# Substitutions in a minibinder against replication protein A 14 kDa subunit

The target was the replication protein A 14 kDa subunit from Heteroscleromorpha.

Target sequence: MDGPKTRVNFSMLPKHAGQYVCVVGKNLGVGPGGMTLSLETSDQQKMTAHFSKPQKDPLSAYVELVGKVGPDLSLQVERAVSFGSEFDLDAYNEVVQLSAQLPAIFPSSSY

Starting binder sequence: DEEELEIMEKLLDVLKRLYEQFLELFENDDDDDDDPEDSPAYYIREQLIEIEEWIDALEDYKELLEQ

Computed backbone of the complex, before any changes:
């Protein structure tokens, strides 16, 4: 589904199980075979991202991952975007937290 | 309600700061790849557009609440 994707941090993943979300975080490294990525989320939790095919291009230190939340709170990635070597994850986390407090404007927090 | 408006103003402030970050990333990531669709600049531009839409939506909702 290419429609709007909810921007979330790790704490929000359980209520988005089975849904497409957008997660921004720090790239902690690619696993063997290039099929997984370890990510540190904007709320400083670690999660695993799974790719459907090996990553050809290296991802930068900060990345955006769009994908479907799995039952183990991993992400099945549909799209990965490199943001570069510097990014203010604290500001991003504030956006996620504040938008969750405005469900009338951002209904994606109540999918 | 006053709490909702305060939260909206904080979010607008943070969104504007995040917008400046993406704008800097876009300007410094001048793309010379063979595949412009796969370049970070293409997706950073999409983030800029999304943030602008969020700011506009928040400002519209704020204005509506103040009526």

All structures and binding outcomes here were computed, with no experimental measurements behind them.

## M8F, Y43K and L58I

For the M8F, Y43K and L58I mutant, binding was expected to be weaker than that of its parent, the starting design. Binder Phe8 kept methionine's contacts, but Lys43 lost the packing against target Arg79, and Ile58 lost target Phe106. Either loss could have mattered, but the effects were not separated. The parent was retained.

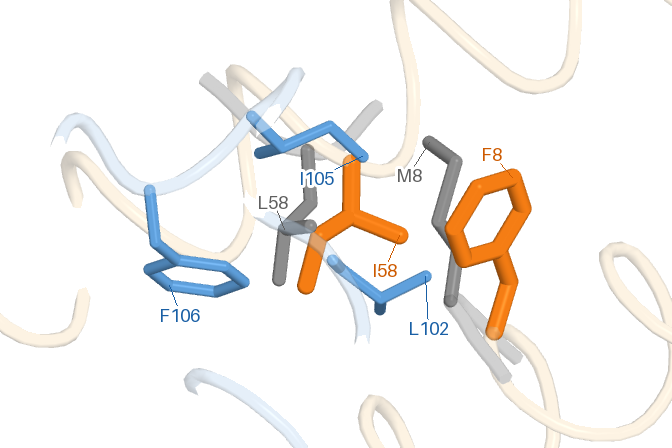
M8F and L58I, with old side chains in gray, new ones in orange and target Leu102, Ile105 and Phe106 in blue. The close-ups each come from a single predicted structure, whose polar contacts are dashed; the description keeps to bonds found in a majority of the models.

## K10R

The predicted verdict on K10R was neutral. Binder Lys10 had only grazed target Leu98, whereas arginine rested against it and formed a salt bridge with target Glu94. Binder Arg17 lost its own bridge to Glu94, suggesting that one ion pair had simply replaced another. The parent stayed.

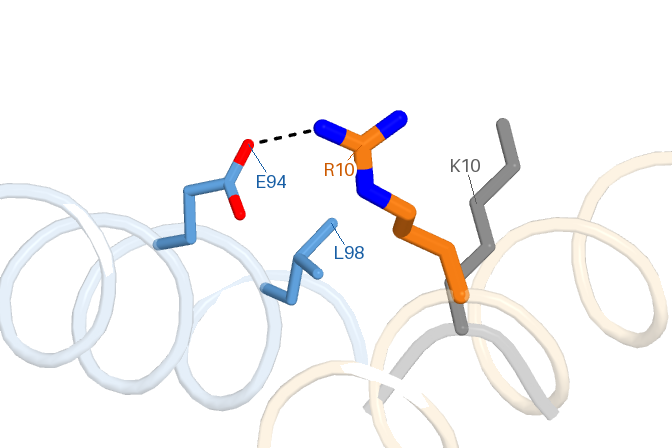
K10R beside target Glu94 and Leu98.

## F22R

The binder with F22R was predicted to underperform the parent and was dropped. Phe22, in the binder's first helix, had lain against target Phe83 and Phe87. The mutant could not be placed reliably, plausibly because a charged side chain suited this aromatic patch poorly.

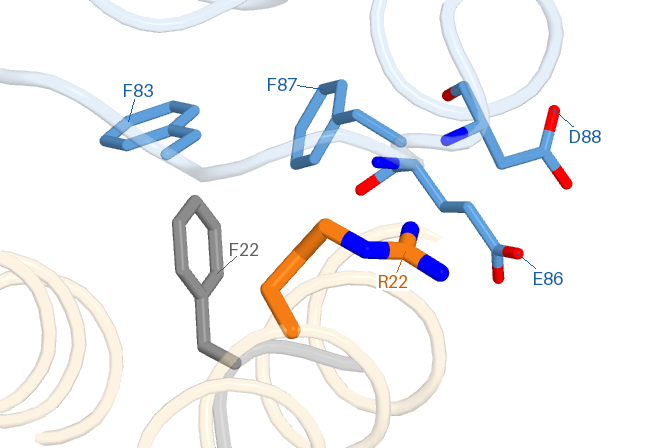
F22R, overlaid on the parent's pose, near target Phe83, Glu86, Phe87 and Asp88.

## V14A

For V14A, expected binding was on par with the parent's, and the substitution was not kept. Binder Val14 had touched Ala91, Glu94 and Val95 on the target helix, while the smaller alanine reached only Glu94. That extra packing appeared to be dispensable.

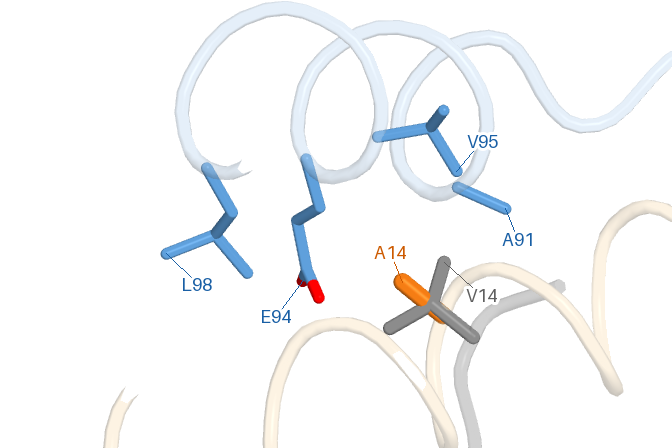
V14A facing target Ala91, Glu94, Val95 and Leu98.

## P40Q

P40Q drew a neutral verdict in the prediction. Pro40, in the binder's second helix, had scarcely reached target Ser82, and glutamine added a hydrogen bond to that residue's backbone. Such bonds compete with water, which may explain the lack of benefit. The parent was unchanged.

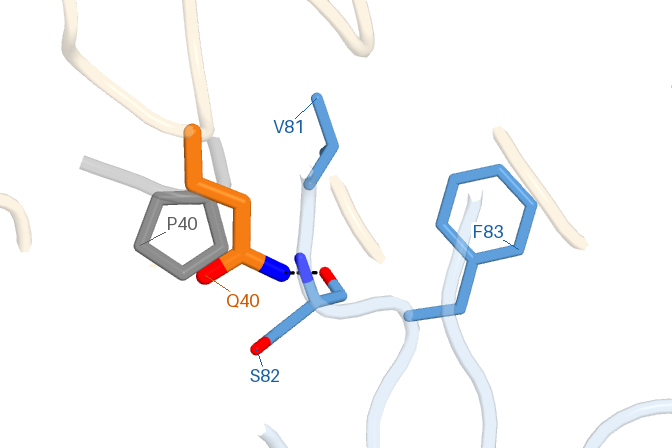
P40Q alongside target Val81, Ser82 and Phe83.

## L58Q

The L58Q mutant fell short of the parent in predicted binding and was discarded. Binder Leu58 had covered Ile105 and Phe106 in a target loop. With glutamine, no dependable binding arrangement emerged, suggesting that this greasy surface needed a nonpolar partner.

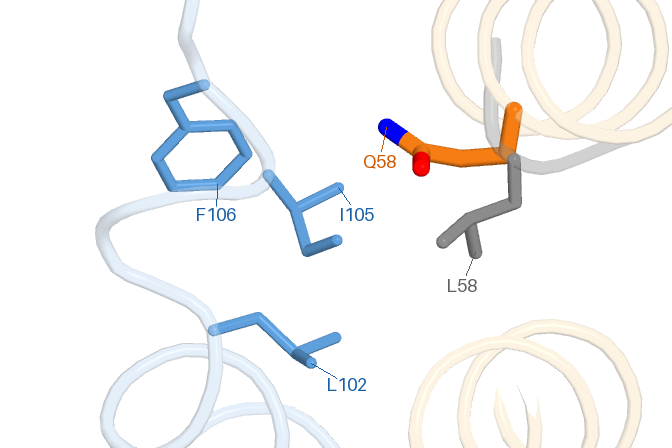
L58Q with target Leu102, Ile105 and Phe106.

## P40H

For P40H, binding was expected to be stronger than the parent's, and this mutant became the new parent. Like glutamine, binder His40 hydrogen-bonded to the backbone of target Ser82. It also packed against that residue, and binder Ile44 gained contact with target Phe83. The comparison suggested that added packing supplied what the hydrogen bond alone had not.

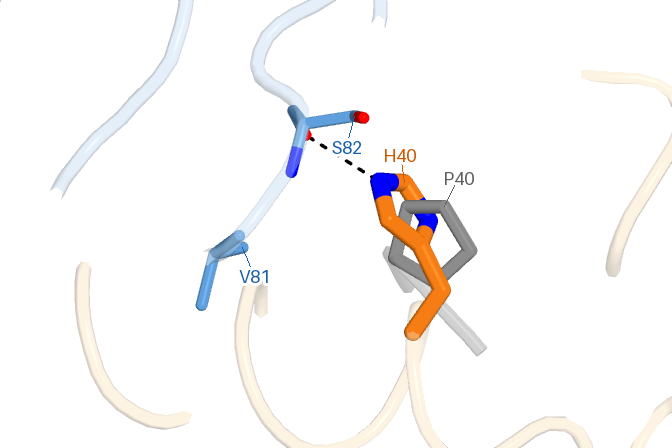
P40H next to target Val81 and Ser82.

## M8A, Q21R and Y61I

The computed verdict on M8A, Q21R and Y61I was a large loss, so none was kept. Binder Ala8 lost target Ile105 and hardly reached Leu102. Binder Arg21 gave up the hydrogen bond to the backbone of target Asp88, and Ile61 lost target Ala104. With contacts thinned at several sites, no single substitution could be blamed.

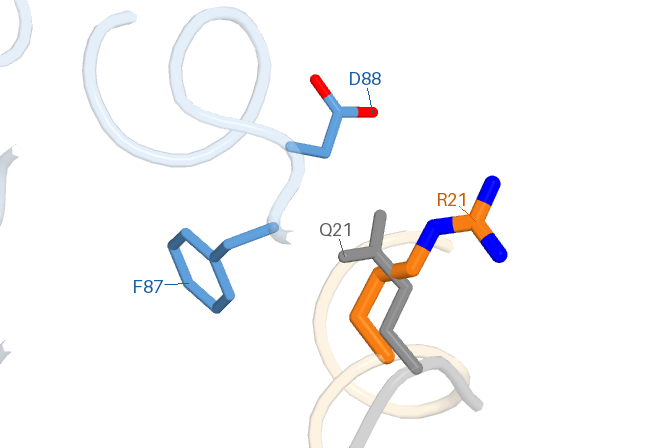
Q21R near target Phe87 and Asp88.

## I7L, L11I and E50Y

The binder with I7L, L11I and E50Y was predicted to bind far more weakly than the parent and was set aside. Its pose shifted: binder Leu7 left target Leu98, Gln101 and Leu102, while Ile11 lost target Ser99 and Phe106. Uncharged Tyr50 could not maintain the salt bridge to target Arg7. Altered branching, lost charge or both could have moved the binder.

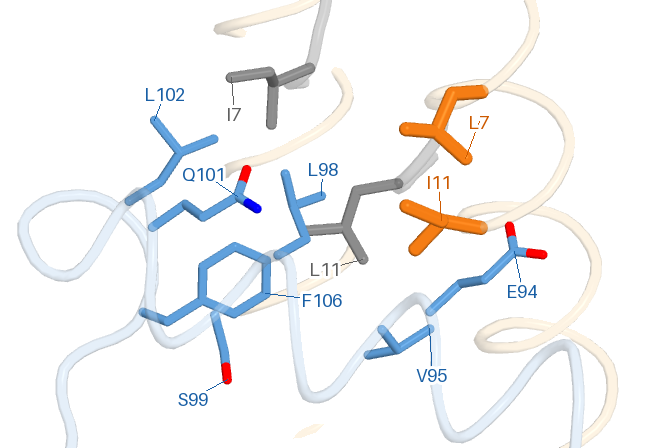
L11I and I7L with target residues including Val95, Leu98, Leu102 and Phe106.

## Y61F

For Y61F, modelled binding was level with the parent's, and tyrosine was retained. Binder Phe61 still touched target Ile105 but no longer Ala104, suggesting that the hydroxyl and that contact contributed little.

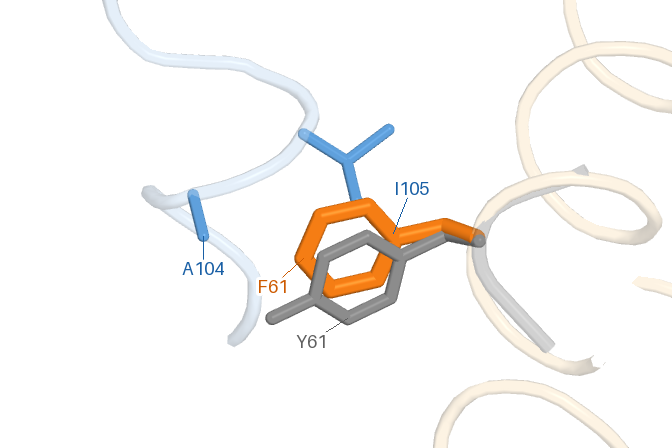
Y61F beside target Ala104 and Ile105.

## K10A, E50R and L58F

The verdict on K10A, E50R and L58F was a large predicted loss, leaving the parent in place. The mutant had no trustworthy pose from which to read contacts. Reversing binder Glu50's charge may have repelled its former partner, target Arg7, and the larger Phe58 may have crowded target Phe106.

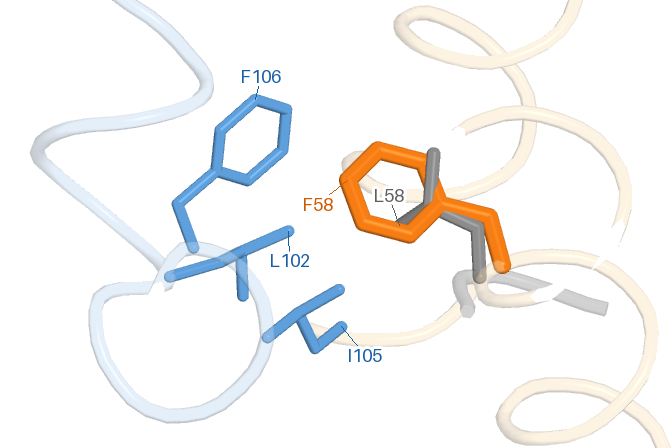
L58F with target Leu102, Ile105 and Phe106.

## F22Y and L58V

The binder with F22Y and L58V was predicted to outbind the parent, and both substitutions were carried forward. Binder Tyr22 preserved the aromatic packing against target Phe83 and Phe87 while adding hydrogen bonds to target Arg7 and Glu64. Binder Val58 touched target Ile105 and Phe106, where the parent's leucine had reached only Phe106. Either substitution could have contributed.

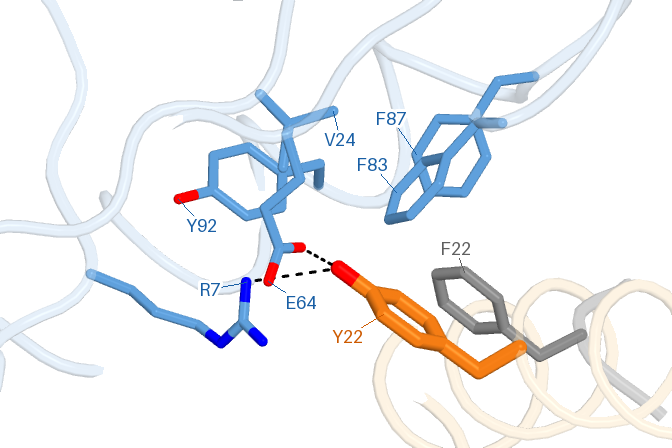
F22Y among target Arg7, Val24, Glu64, Phe83, Phe87 and Tyr92.

## Q21D

For Q21D, binding was expected to be weaker than the parent's, so glutamine stayed. Binder Asp21 kept the hydrogen bond to the backbone of target Asp88, but brought a negative charge close to that acidic side chain. Repulsion was a likely cause, along with lost packing against Asp88.

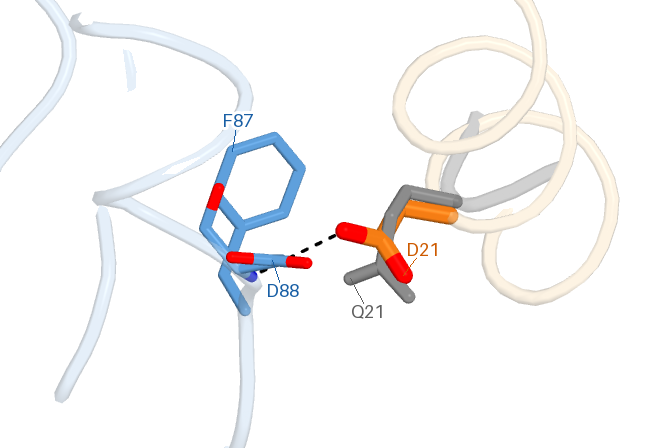
Q21D beside target Phe87 and Asp88.

## L11Y, L18I and E50D

L11Y, L18I and E50D together gave a large computed loss and were dropped. In the parent, binder Leu11 had nestled against target Val95, Leu98 and Phe106, Leu18 against target Phe87, Tyr92 and Val95, and Glu50 had paired with target Lys5 and Arg7. The mutant's placement was uncertain, leaving extra bulk, altered branching and a shorter acid as possible causes.

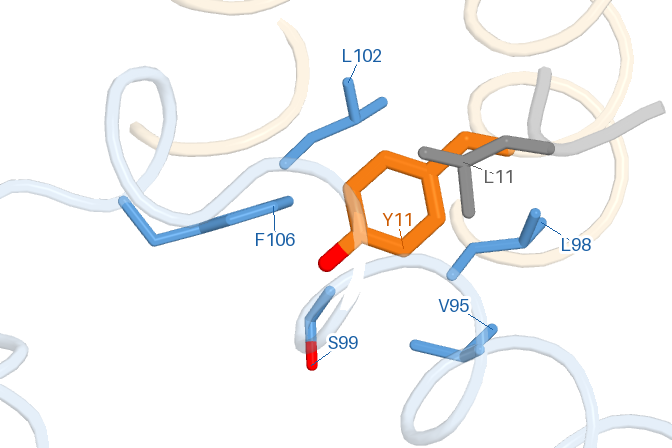
L11Y with target Val95, Leu98, Ser99, Leu102 and Phe106.

## L18Y and Q47Y

The L18Y and Q47Y mutant fell far below the parent in predicted binding and was not kept. Binder Tyr18 retained leucine's partners, while Tyr47 exchanged a hydrogen bond to target Arg7 for one to Glu64 and added packing. Elsewhere, binder Tyr22 lost its bond to Arg7, and binder Glu4 and Lys10 lost their packing. The larger rings may have strained the fit, but the contacts did not clearly explain so large a drop.

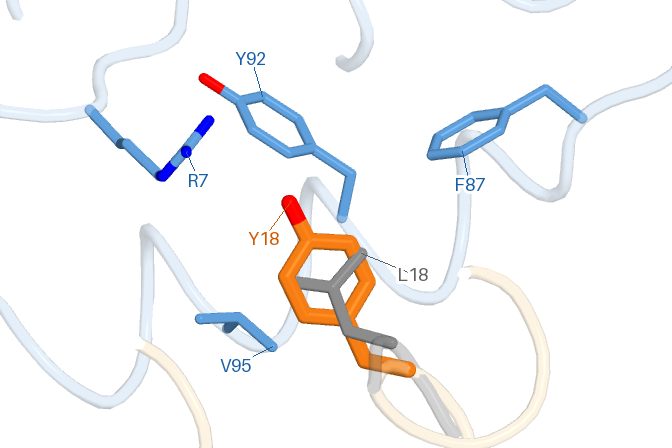
L18Y among target Arg7, Phe87, Tyr92 and Val95.

## K10R, R17E and E27R

For K10R, R17E and E27R, expected binding was stronger than the parent's, and all three were carried forward. Binder Arg10 bridged to target Glu94, and Arg27 made no stable target contact. Binder Glu17 replaced a salt bridge to target Asp88 with a seemingly unfavorable pairing of like charges. Since K10R alone had been neutral in an earlier parent, the contacts left this gain unexplained.

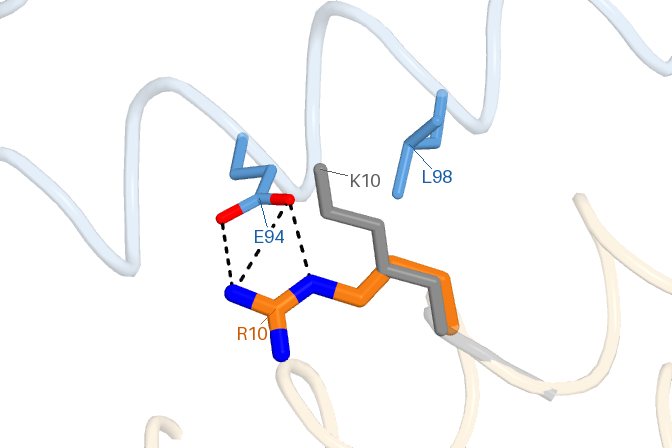
K10R facing target Glu94 and Leu98.

## I7V, E17P and V58Y

The predicted verdict on I7V, E17P and V58Y was a large loss, and the parent stood. Binder Val7 lost target Gln101, and Tyr58 no longer held target Ile105 or Phe106. Proline, which lacks a backbone amide hydrogen, may also have distorted the binder's first helix.

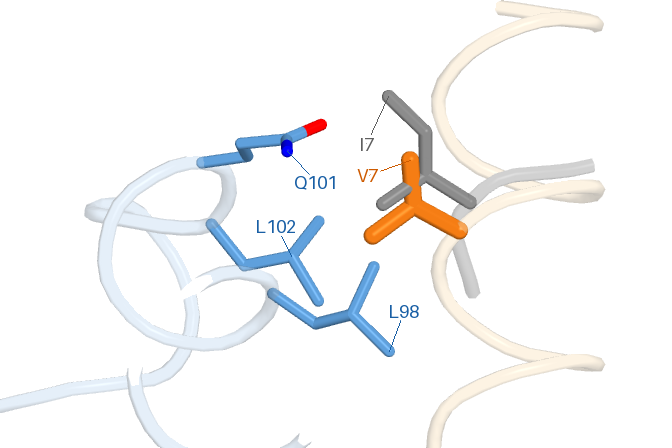
I7V near target Leu98, Gln101 and Leu102.

## I7K, L18F and Y43W

The binder with I7K, L18F and Y43W was predicted to trail the parent by a wide margin and was discarded. No convincing pose was found. Binder Lys7 introduced charge where isoleucine had met target Leu98 and Leu102, Phe18 added bulk, and Trp43 lacked tyrosine's hydroxyl for bonding to target Glu64. Any of these could have been responsible.

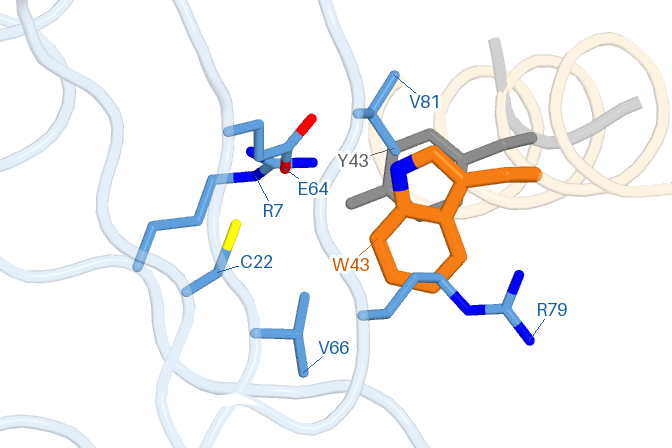
Y43W with target residues including Arg7, Glu64, Arg79 and Val81.

## The final design

The best design combined K10R, R17E, F22Y, E27R, P40H and L58V. It was predicted to bind far better than the starting design, with a confidently modelled interface.

Final binder sequence: DEEELEIMERLLDVLKELYEQYLELFRNDDDDDDDPEDSHAYYIREQLIEIEEWIDAVEDYKELLEQ

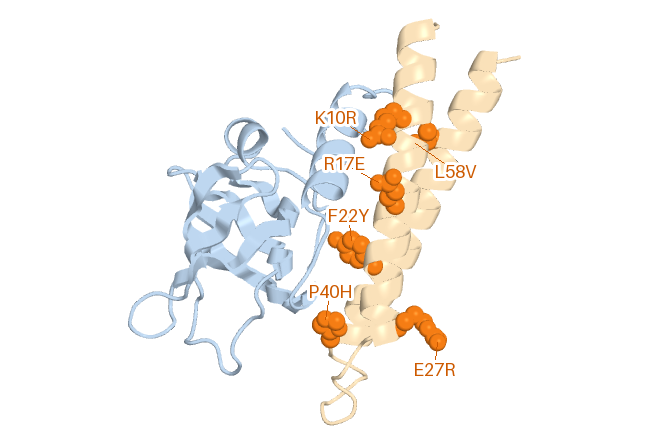
The final complex, with the target in pale blue, the binder in pale orange and the substituted side chains as orange spheres.

## What this target wanted from a binder

The predictions favored aliphatic side chains along the target's hydrophobic surface from Val95 to Phe106: binder Ile7, Leu11 and Leu18, with valine or leucine at position 58. Mutants with aromatic rings at 11, 18 or 58 all fared far worse, although each carried other substitutions too.

Where aromatic and polar target surfaces met, the predictions favored residues that could both pack and hydrogen-bond. Binder Tyr22 linked target Phe83 and Phe87 with Arg7 and Glu64, and binder Tyr43 also engaged Glu64. Binder His40 and Gln21 bonded to the target backbone at Ser82 and Asp88, respectively, while binder Glu50 complemented target Lys5 and Arg7.

The clearest things to avoid, each predicted from a single substitution, were arginine at binder position 22, glutamine at 58 and aspartate at 21.